Side-chain choices in a minibinder against an HxlR-family regulator

A helical phenylalanine, flanked in sequence by an arginine and an asparagine, marks this site on the target, a bacterial transcriptional regulator of the HxlR family. Nearby lie several valines, a proline-bearing loop and more arginines. All structures and binding effects described here are computed predictions, and none comes from a laboratory measurement.

Target sequence: MADCNPQHFSADCPSRLLFDQIADKWSMMVLTVLNQGPLRFNAVKRQLGGVTQKALTQCLRRLERNGLILRRVLATSPVAVEYEITPLGRTLHEPFKALYGWTLDKLPEVERARQAFDHRNGEGSLKTGAVSLSPVASGSGPASAEI

Starting binder sequence: GLEEIRRLPATEGYKILARRAYRIVQRLRRATDEDERRRLLDQIQDLLMVAGDQAKTEAGERVLRELMRQFRAAA

Structure prediction before any mutation:
């Protein structure tokens, strides 16, 4: 078994490898929405907003491979597929939920720190005079949609 | 179309799924009701996933890619 010394975070440690597969925003969001009940692919995709088909497909495959969700083919007419969180997946949802709670709680403090950093490093300092700098392009119109 | 799928050197299970997908794509092309279109999109997504699980040959994969192309054009 690879070295799993917490002081070093060895790249070939099995726990590090698992962390690498599940520590992403889509995994947290998928487990969150599936904790409410089984959903079809497009229903998950609609709730996640902004996820691409490819990214969601890859995320669901990783979660299934790691035993955190089940993919069930239903014998309906026509055939349907549902995804369901497993008991193991629910155990991971709890720390993800705590992390999300932390972000909601601490967002104002983190935003203050970000703004202070940006000010010290020039991004905000260009706007500290009486006259606002206008770095925004003249894009009041939406970008042309590619269908 | 349907006749090409029927003649594929593939399992009967795959052929049934592929024919069903083809028919749903054709119905999607004609559908104007938003609720009907949403149902058809959800059905075809699931069907294509299951068909992908069963596409074990290059010929089957080519048909699946063509169905996906037609689906995108109809959506």
């Amino acid at each position: 078994m690879a070295d799993c010394n917490p002081q070093h975070f060895s790249a070939d440690c099995p726990s590090r490898l698992l962390f690498d597969q599940i520590a992403d925003k889509w995994s947290m969001m998928v487990l969150t929405v599936l904790n409410q009940g089984p959903l079809r692919f497009n229903a998950v995709k609609r709730q996640l907003g902004g996820v691409t088909q490819k990214a969601l497909t890859q995320c669901l495959r990783r979660l299934e491979r790691n035993g955190l969700i089940l993919r069930r083919v239903l014998a309906t007419s026509p055939v349907a597929v549902e995804y369901e969180i497993t008991p193991l997946g629910r155990t991971l949802h709890e720390p993800f939920k705590a992390l999300y709670g932390w972000t909601l709680d601490k967002l104002p403090e983190v935003e203050r720190a970000r703004q202070a950093f940006d000010h010290r490093n020039g991004e905000g300092s260009l706007k500290t005079g009486a006259v606002s700098l206008s770095p925004v392009a003249s894009g009041s119109g939406p970008a042309s949609a590619e269908i | 179309g349907l006749e090409e799928i029927r003649r594929l050197p593939a399992t009967e299970g795959y052929k049934i799924l592929a024919r069903r997908a083809y028919r749903i794509v054709q119905r999607l092309r004609r559908a104007t009701d938003e609720d009907e279109r949403r149902r058809l999109l959800d059905q075809i997504q699931d069907l294509l996933m299951v068909a992908g699980d069963q596409a074990k040959t290059e010929a089957g994969e080519r048909v699946l890619r063509e169905l996906m192309r037609q689906f995108r054009a109809a959506a």

The 75-residue binder meets the target through its third helix. Every edit is made in the binder, and each variant is built on and compared with the working design, the best one so far.

1. What happens with serine in place of Asp46? Predicted affinity falls sharply. This third-helix aspartate forms a salt bridge with target Arg40, rests against target Ala80 and Val81, and hydrogen-bonds to that valine's backbone. Serine is shorter and uncharged, so it probably cannot serve both polar partners, and the variant has no reliable binding pose.

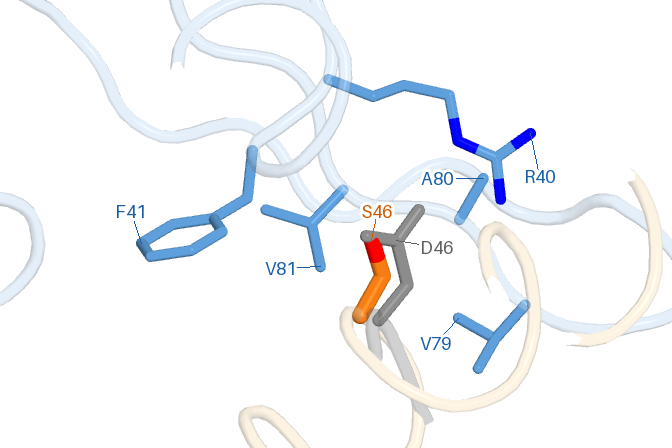
Serine (orange) in place of binder Asp46 (gray) is overlaid on the earlier pose, with target Arg40, Ala80 and Val81 in blue. Each close-up shows one of several predicted models, with close polar atoms joined by dashes; the discussion ignores those that don't recur across predictions.

2. What if phenylalanine in place of Tyr14 accompanies serine in place of Asp46? The pair scores far below the working design. Tyr14, on the second helix, has no consistent contact with the target, and the variant's placement is uncertain. Losing the aspartate, as in the first variant, is likely explanation enough.

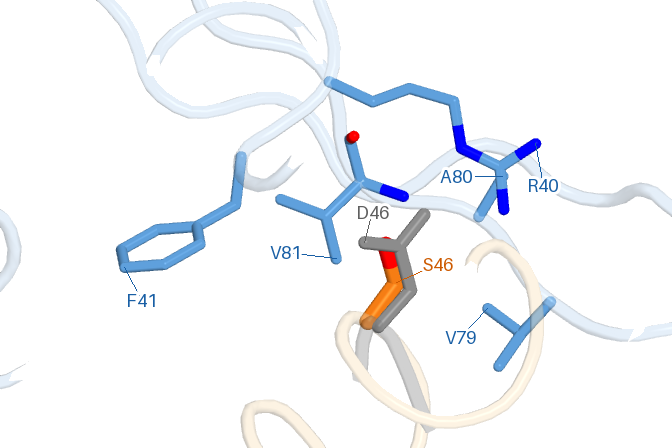
Serine in place of binder Asp46 is overlaid on the earlier pose near target Arg40 and Val81.

3. How does glycine in place of Gln43 fare? It scores far below the working design. The glutamine leans on Pro78 in a target loop, whereas the glycine variant finds no dependable fit. Glycine has no side chain to offer the proline ring and may also loosen the third helix.

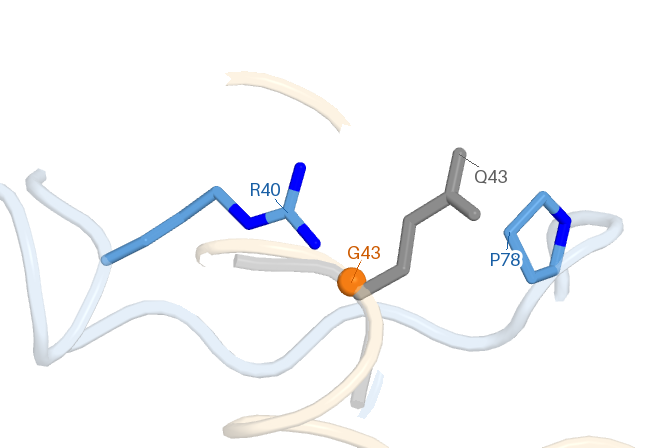
Glycine in place of binder Gln43 appears with target Arg40 and Pro78.

4. What does glutamate in place of Gln45 do? Predicted affinity falls steeply. This third-helix glutamine lies against target Phe41 and Asn42 and hydrogen-bonds to target Gln53. Glutamate has nearly the same shape, but it is charged and cannot donate a side-chain hydrogen bond, which may explain why no clear pose emerges.

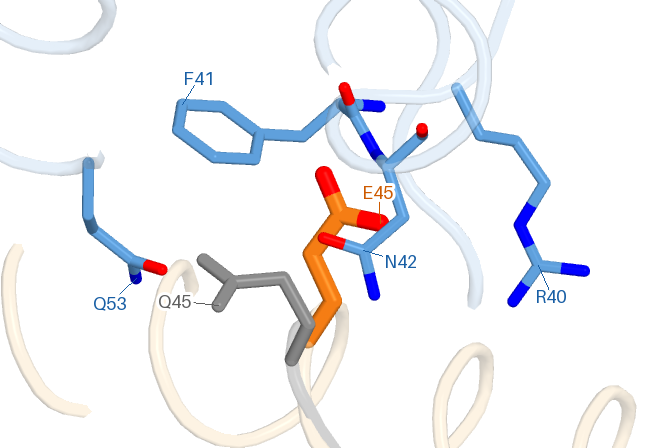
Glutamate in place of binder Gln45 is overlaid on the earlier pose near target Phe41, Asn42 and Gln53.

5. What comes of combining glutamate in place of Gln45 with serine in place of Asp46? The variant scores far below the working design. The original pair links the binder to target Gln53, Arg40 and Val81, and without it the pose is unresolved. Each edit is costly alone, and neither offsets the other.

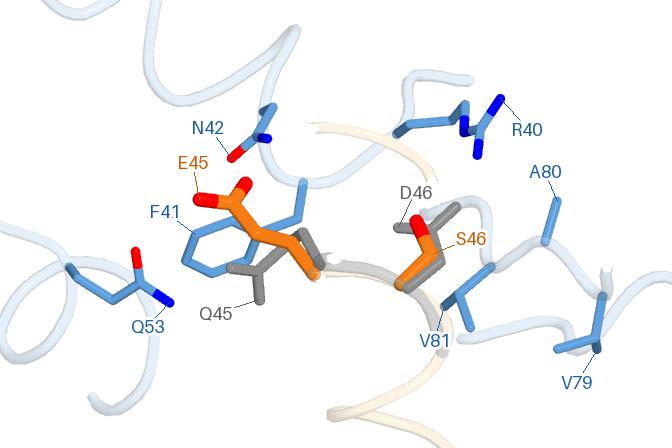
Glutamate and serine in place of binder Gln45 and Asp46 are overlaid on the earlier pose near target Arg40, Gln53 and Val81.

6. What about isoleucine in place of Val50? Predicted affinity falls a long way. The valine, further along the third helix, nestles against target Val73 and Val79. Isoleucine adds only one carbon, yet the binder can no longer be placed reliably, suggesting that this hydrophobic patch has little spare room.

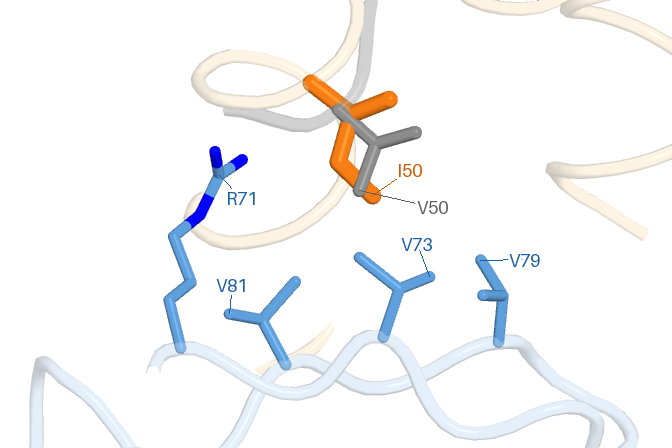
Isoleucine in place of binder Val50 appears with target Val73 and Val79.

7. How does tyrosine in place of Phe71 compare? It scores above the working design and is carried forward. The phenylalanine, on the fourth helix, has no lasting target contact, but tyrosine hydrogen-bonds to target Asn42. Binder Asp42 loses its own hydrogen bond to that asparagine, so the gain plausibly reflects the new hydroxyl being a better-placed partner.

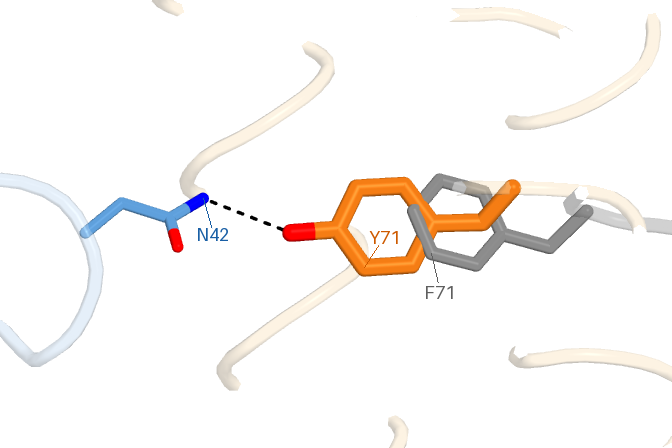
Tyrosine in place of binder Phe71 appears with target Asn42.

8. What follows from methionine in place of Leu41? Predicted affinity rises, and the edit joins Tyr71 in the working design. Either residue hydrogen-bonds through its backbone to target Asn42, so the local contacts do not explain the gain. Elsewhere, binder Arg20 now meets target Pro78, perhaps because flexible methionine lets the helices settle differently.

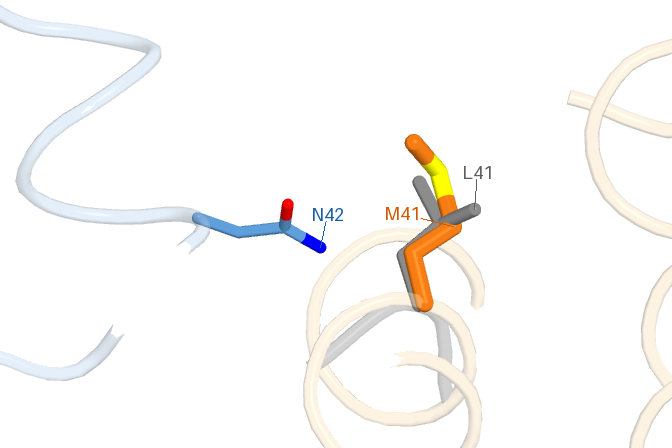
Methionine in place of binder Leu41 appears with target Asn42.

9. What is the effect of tryptophan in place of Asp46? The variant scores far below the working design. A bulky, neutral ring cannot reproduce the salt bridge to target Arg40, and no convincing pose remains. With small serine also faring poorly, the position appears to need the carboxylate.

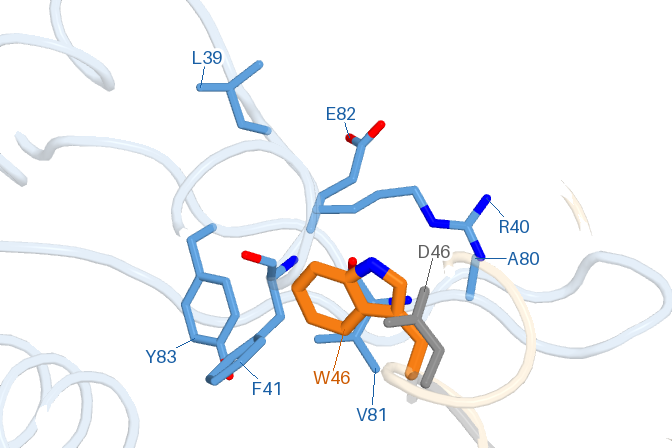
Tryptophan in place of binder Asp46 is overlaid on the earlier pose near target Arg40, Val81 and Tyr83.

10. What if phenylalanine stands in place of both Asp46 and Leu47? Predicted affinity falls heavily. In the working design, Leu47 lies against target Pro78 and Val79, beside the aspartate's polar contacts, while the variant has no settled placement. Losing the carboxylate could suffice, but the two effects cannot be separated here.

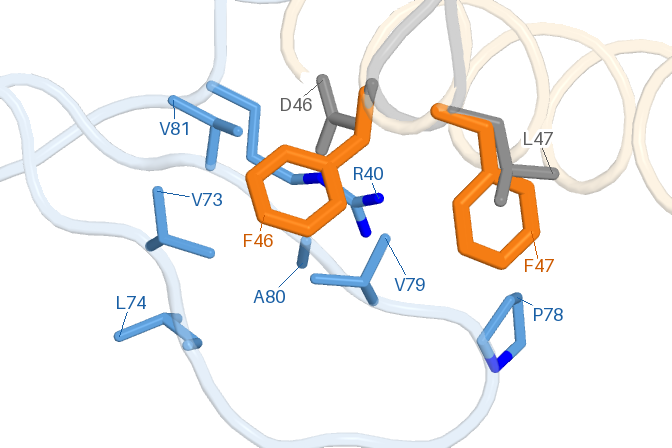
Phenylalanines in place of binder Asp46 and Leu47 are overlaid on the earlier pose near target Arg40, Pro78 and Val79.

11. How does glutamate in place of Gln45 fare alongside methionine in place of Asp53? The variant scores below the working design. Asp53 had formed a salt bridge with target Arg71, but the binder now adopts a different pose. Glu45 pairs with target Lys97, and Met53 sits against target Lys25, Met28, Met29 and Tyr100. These contacts belong to another arrangement, so they say little about methionine's fit at the original site.

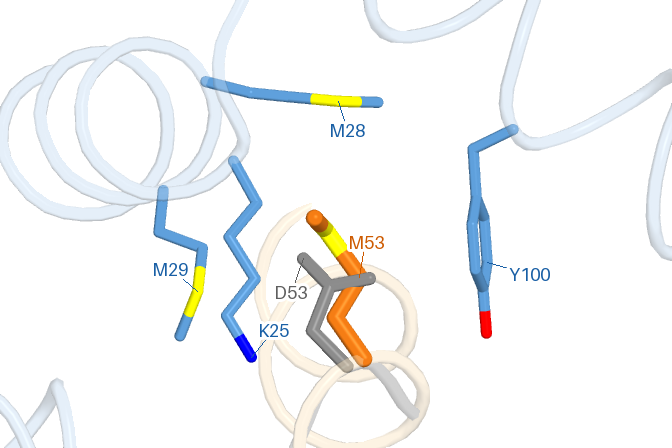
Methionine in place of binder Asp53 appears with target Lys25, Met28, Met29 and Tyr100, the old binder overlaid on the new pose.

12. What does tyrosine in place of Gln45 bring? Predicted affinity falls sharply. An aromatic ring might seem a natural neighbour for target Phe41, but the pose becomes uncertain. Together with the glutamate result, this suggests that the space beside target Asn42 and Gln53 suits a slim, neutral amide.

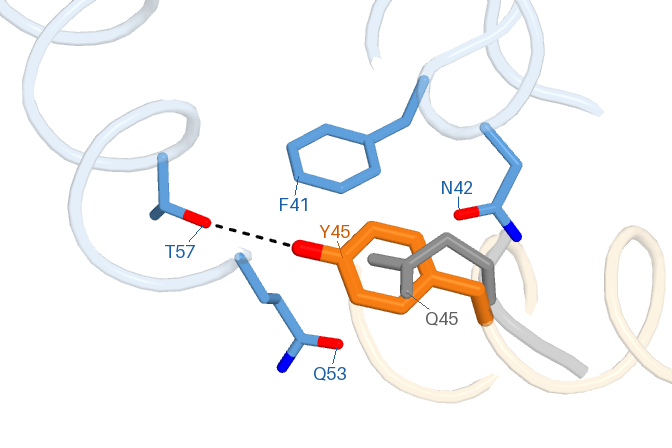
Tyrosine in place of binder Gln45 appears with target Phe41, Asn42 and Gln53.

13. Where does tryptophan in place of Asp42 leave the binder? It scores far below the working design. This third-helix aspartate holds a salt bridge to target Arg46, and with tryptophan no trustworthy pose is found. Lost charge, added bulk or both may be responsible.

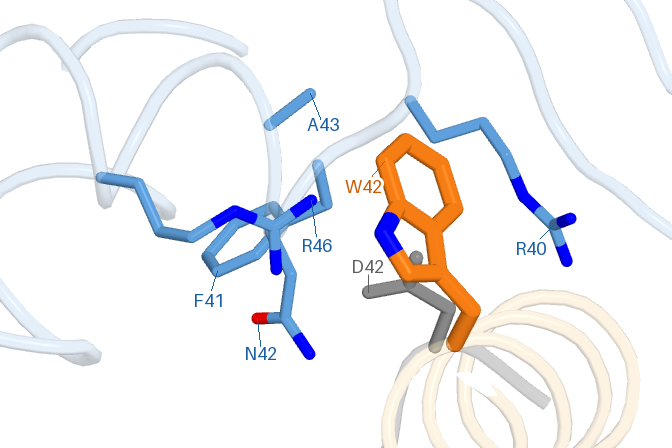
Tryptophan in place of binder Asp42 is overlaid on the earlier pose near target Asn42 and Arg46.

14. What about tryptophan in place of Leu47? Predicted affinity falls steeply. Leucine fits against the target loop at Pro78 and Val79, whereas the tryptophan variant cannot be placed with confidence. Both residues are hydrophobic, so size and shape probably matter here.

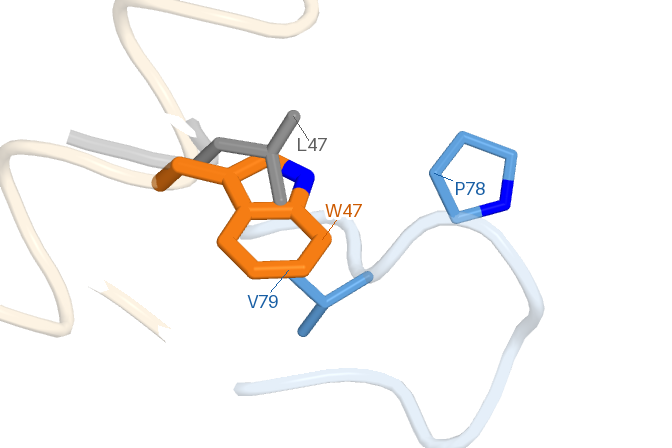
Tryptophan in place of binder Leu47 appears with target Pro78 and Val79.

15. What results from tryptophan in place of Asp42 together with tyrosine in place of Val50? The pair scores far below the working design. Large rings replace both the partner of target Arg46 and the small side chain against target Val73 and Val79, leaving the pose in doubt. The tryptophan is already damaging alone, so the tyrosine's share is unknown.

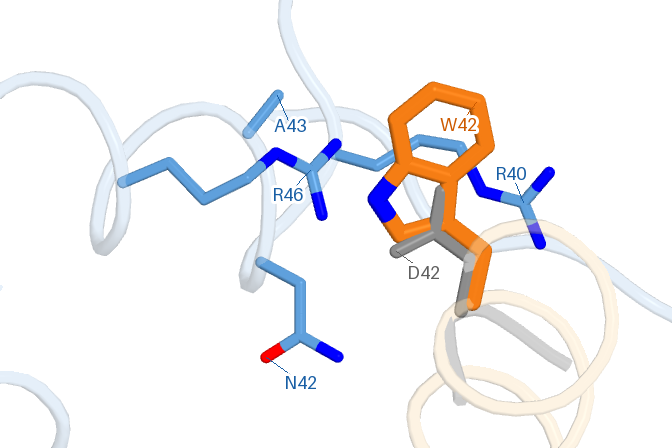
Tryptophan in place of binder Asp42 is overlaid on the earlier pose near target Arg40, Asn42 and Arg46.

16. What happens with glutamine in place of Leu17 and asparagine in place of Ile24? Predicted affinity rises, and both second-helix edits enter the working design. Position 17 only grazes target Val79 before and after, and position 24 has no persistent target contact in either form. Binder Leu47 meanwhile eases away from target Pro78 and Val79. These contacts do not account for the gain, and neither polar edit can be credited alone.

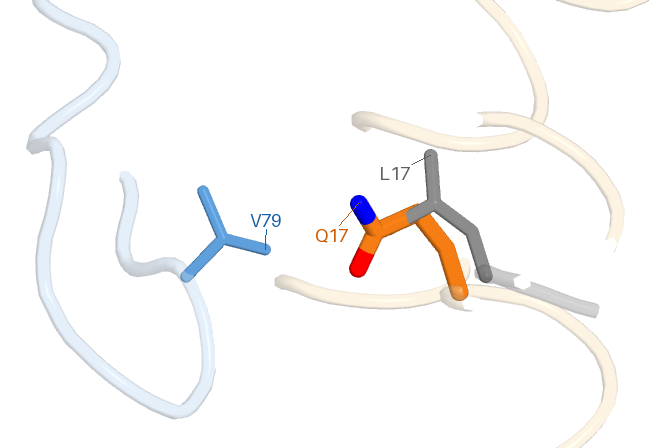
Glutamine in place of binder Leu17 appears with target Val79.

17. How does valine in place of Leu47 compare? It scores far below the working design. Leucine now just brushes target Pro78 and Val79, and valine does the same, so the contacts offer no explanation. As with tryptophan, a changed shape may disturb the third helix or its fit within the binder.

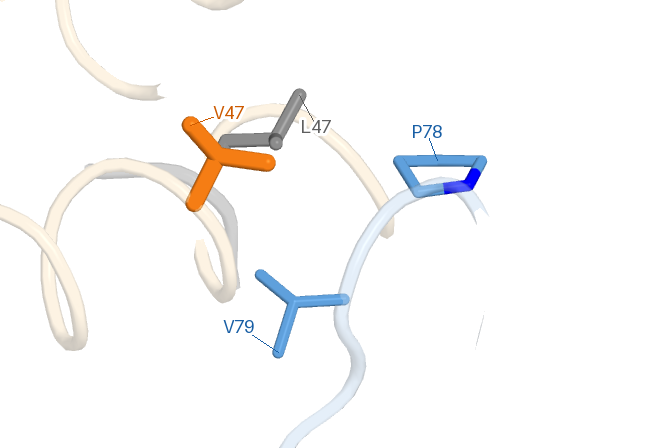
Valine in place of binder Leu47 appears with target Pro78 and Val79.

The best design overall is variant 16, which scores far above the start. It carries glutamine in place of Leu17, asparagine in place of Ile24, methionine in place of Leu41 and tyrosine in place of Phe71, and its interface is predicted with confidence.

Final binder sequence: GLEEIRRLPATEGYKIQARRAYRNVQRLRRATDEDERRRLMDQIQDLLMVAGDQAKTEAGERVLRELMRQYRAAA

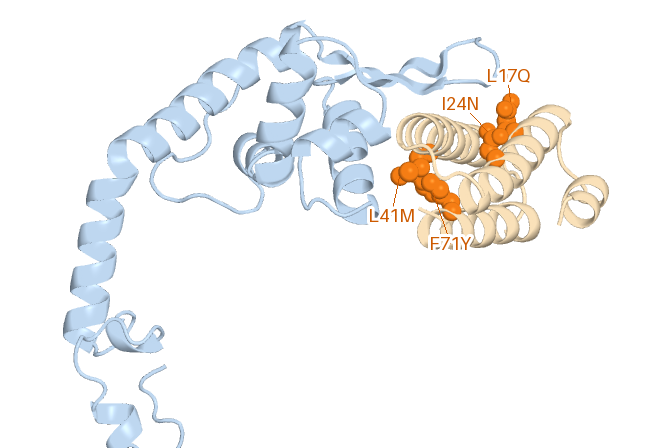
The whole final complex shows the target in pale blue and the binder in pale orange, with side chains that differ from the start as orange spheres.

The predictions favor a third helix that offers acidic side chains to the target's arginines: binder Asp42 to target Arg46, binder Asp46 to target Arg40, and binder Asp53 to target Arg71. The case is strongest for Asp46, which also reaches the backbone of target Val81, and weakest for Asp53, which is never edited alone. Among these charges, the favored binder keeps glutamine at 43 against target Pro78, glutamine at 45 beside target Phe41 and Gln53, leucine at 47 near the loop, and a compact valine at 50 against target Val73 and Val79.

The predictions also favor methionine at binder position 41, a tyrosine at 71 that can hydrogen-bond to target Asn42, and the polar pair at 17 and 24 taken together. Binder Met49 covers target Phe41 and Val81, binder Met68 and Arg72 rest on target Gln53, and binder Arg38 lies against the like-charged target Arg46, though no variant tests these positions. For high predicted affinity, avoid removing the aspartates, putting glycine at 43, putting an acid or an aromatic ring at 45, changing the size of Leu47, or enlarging Val50.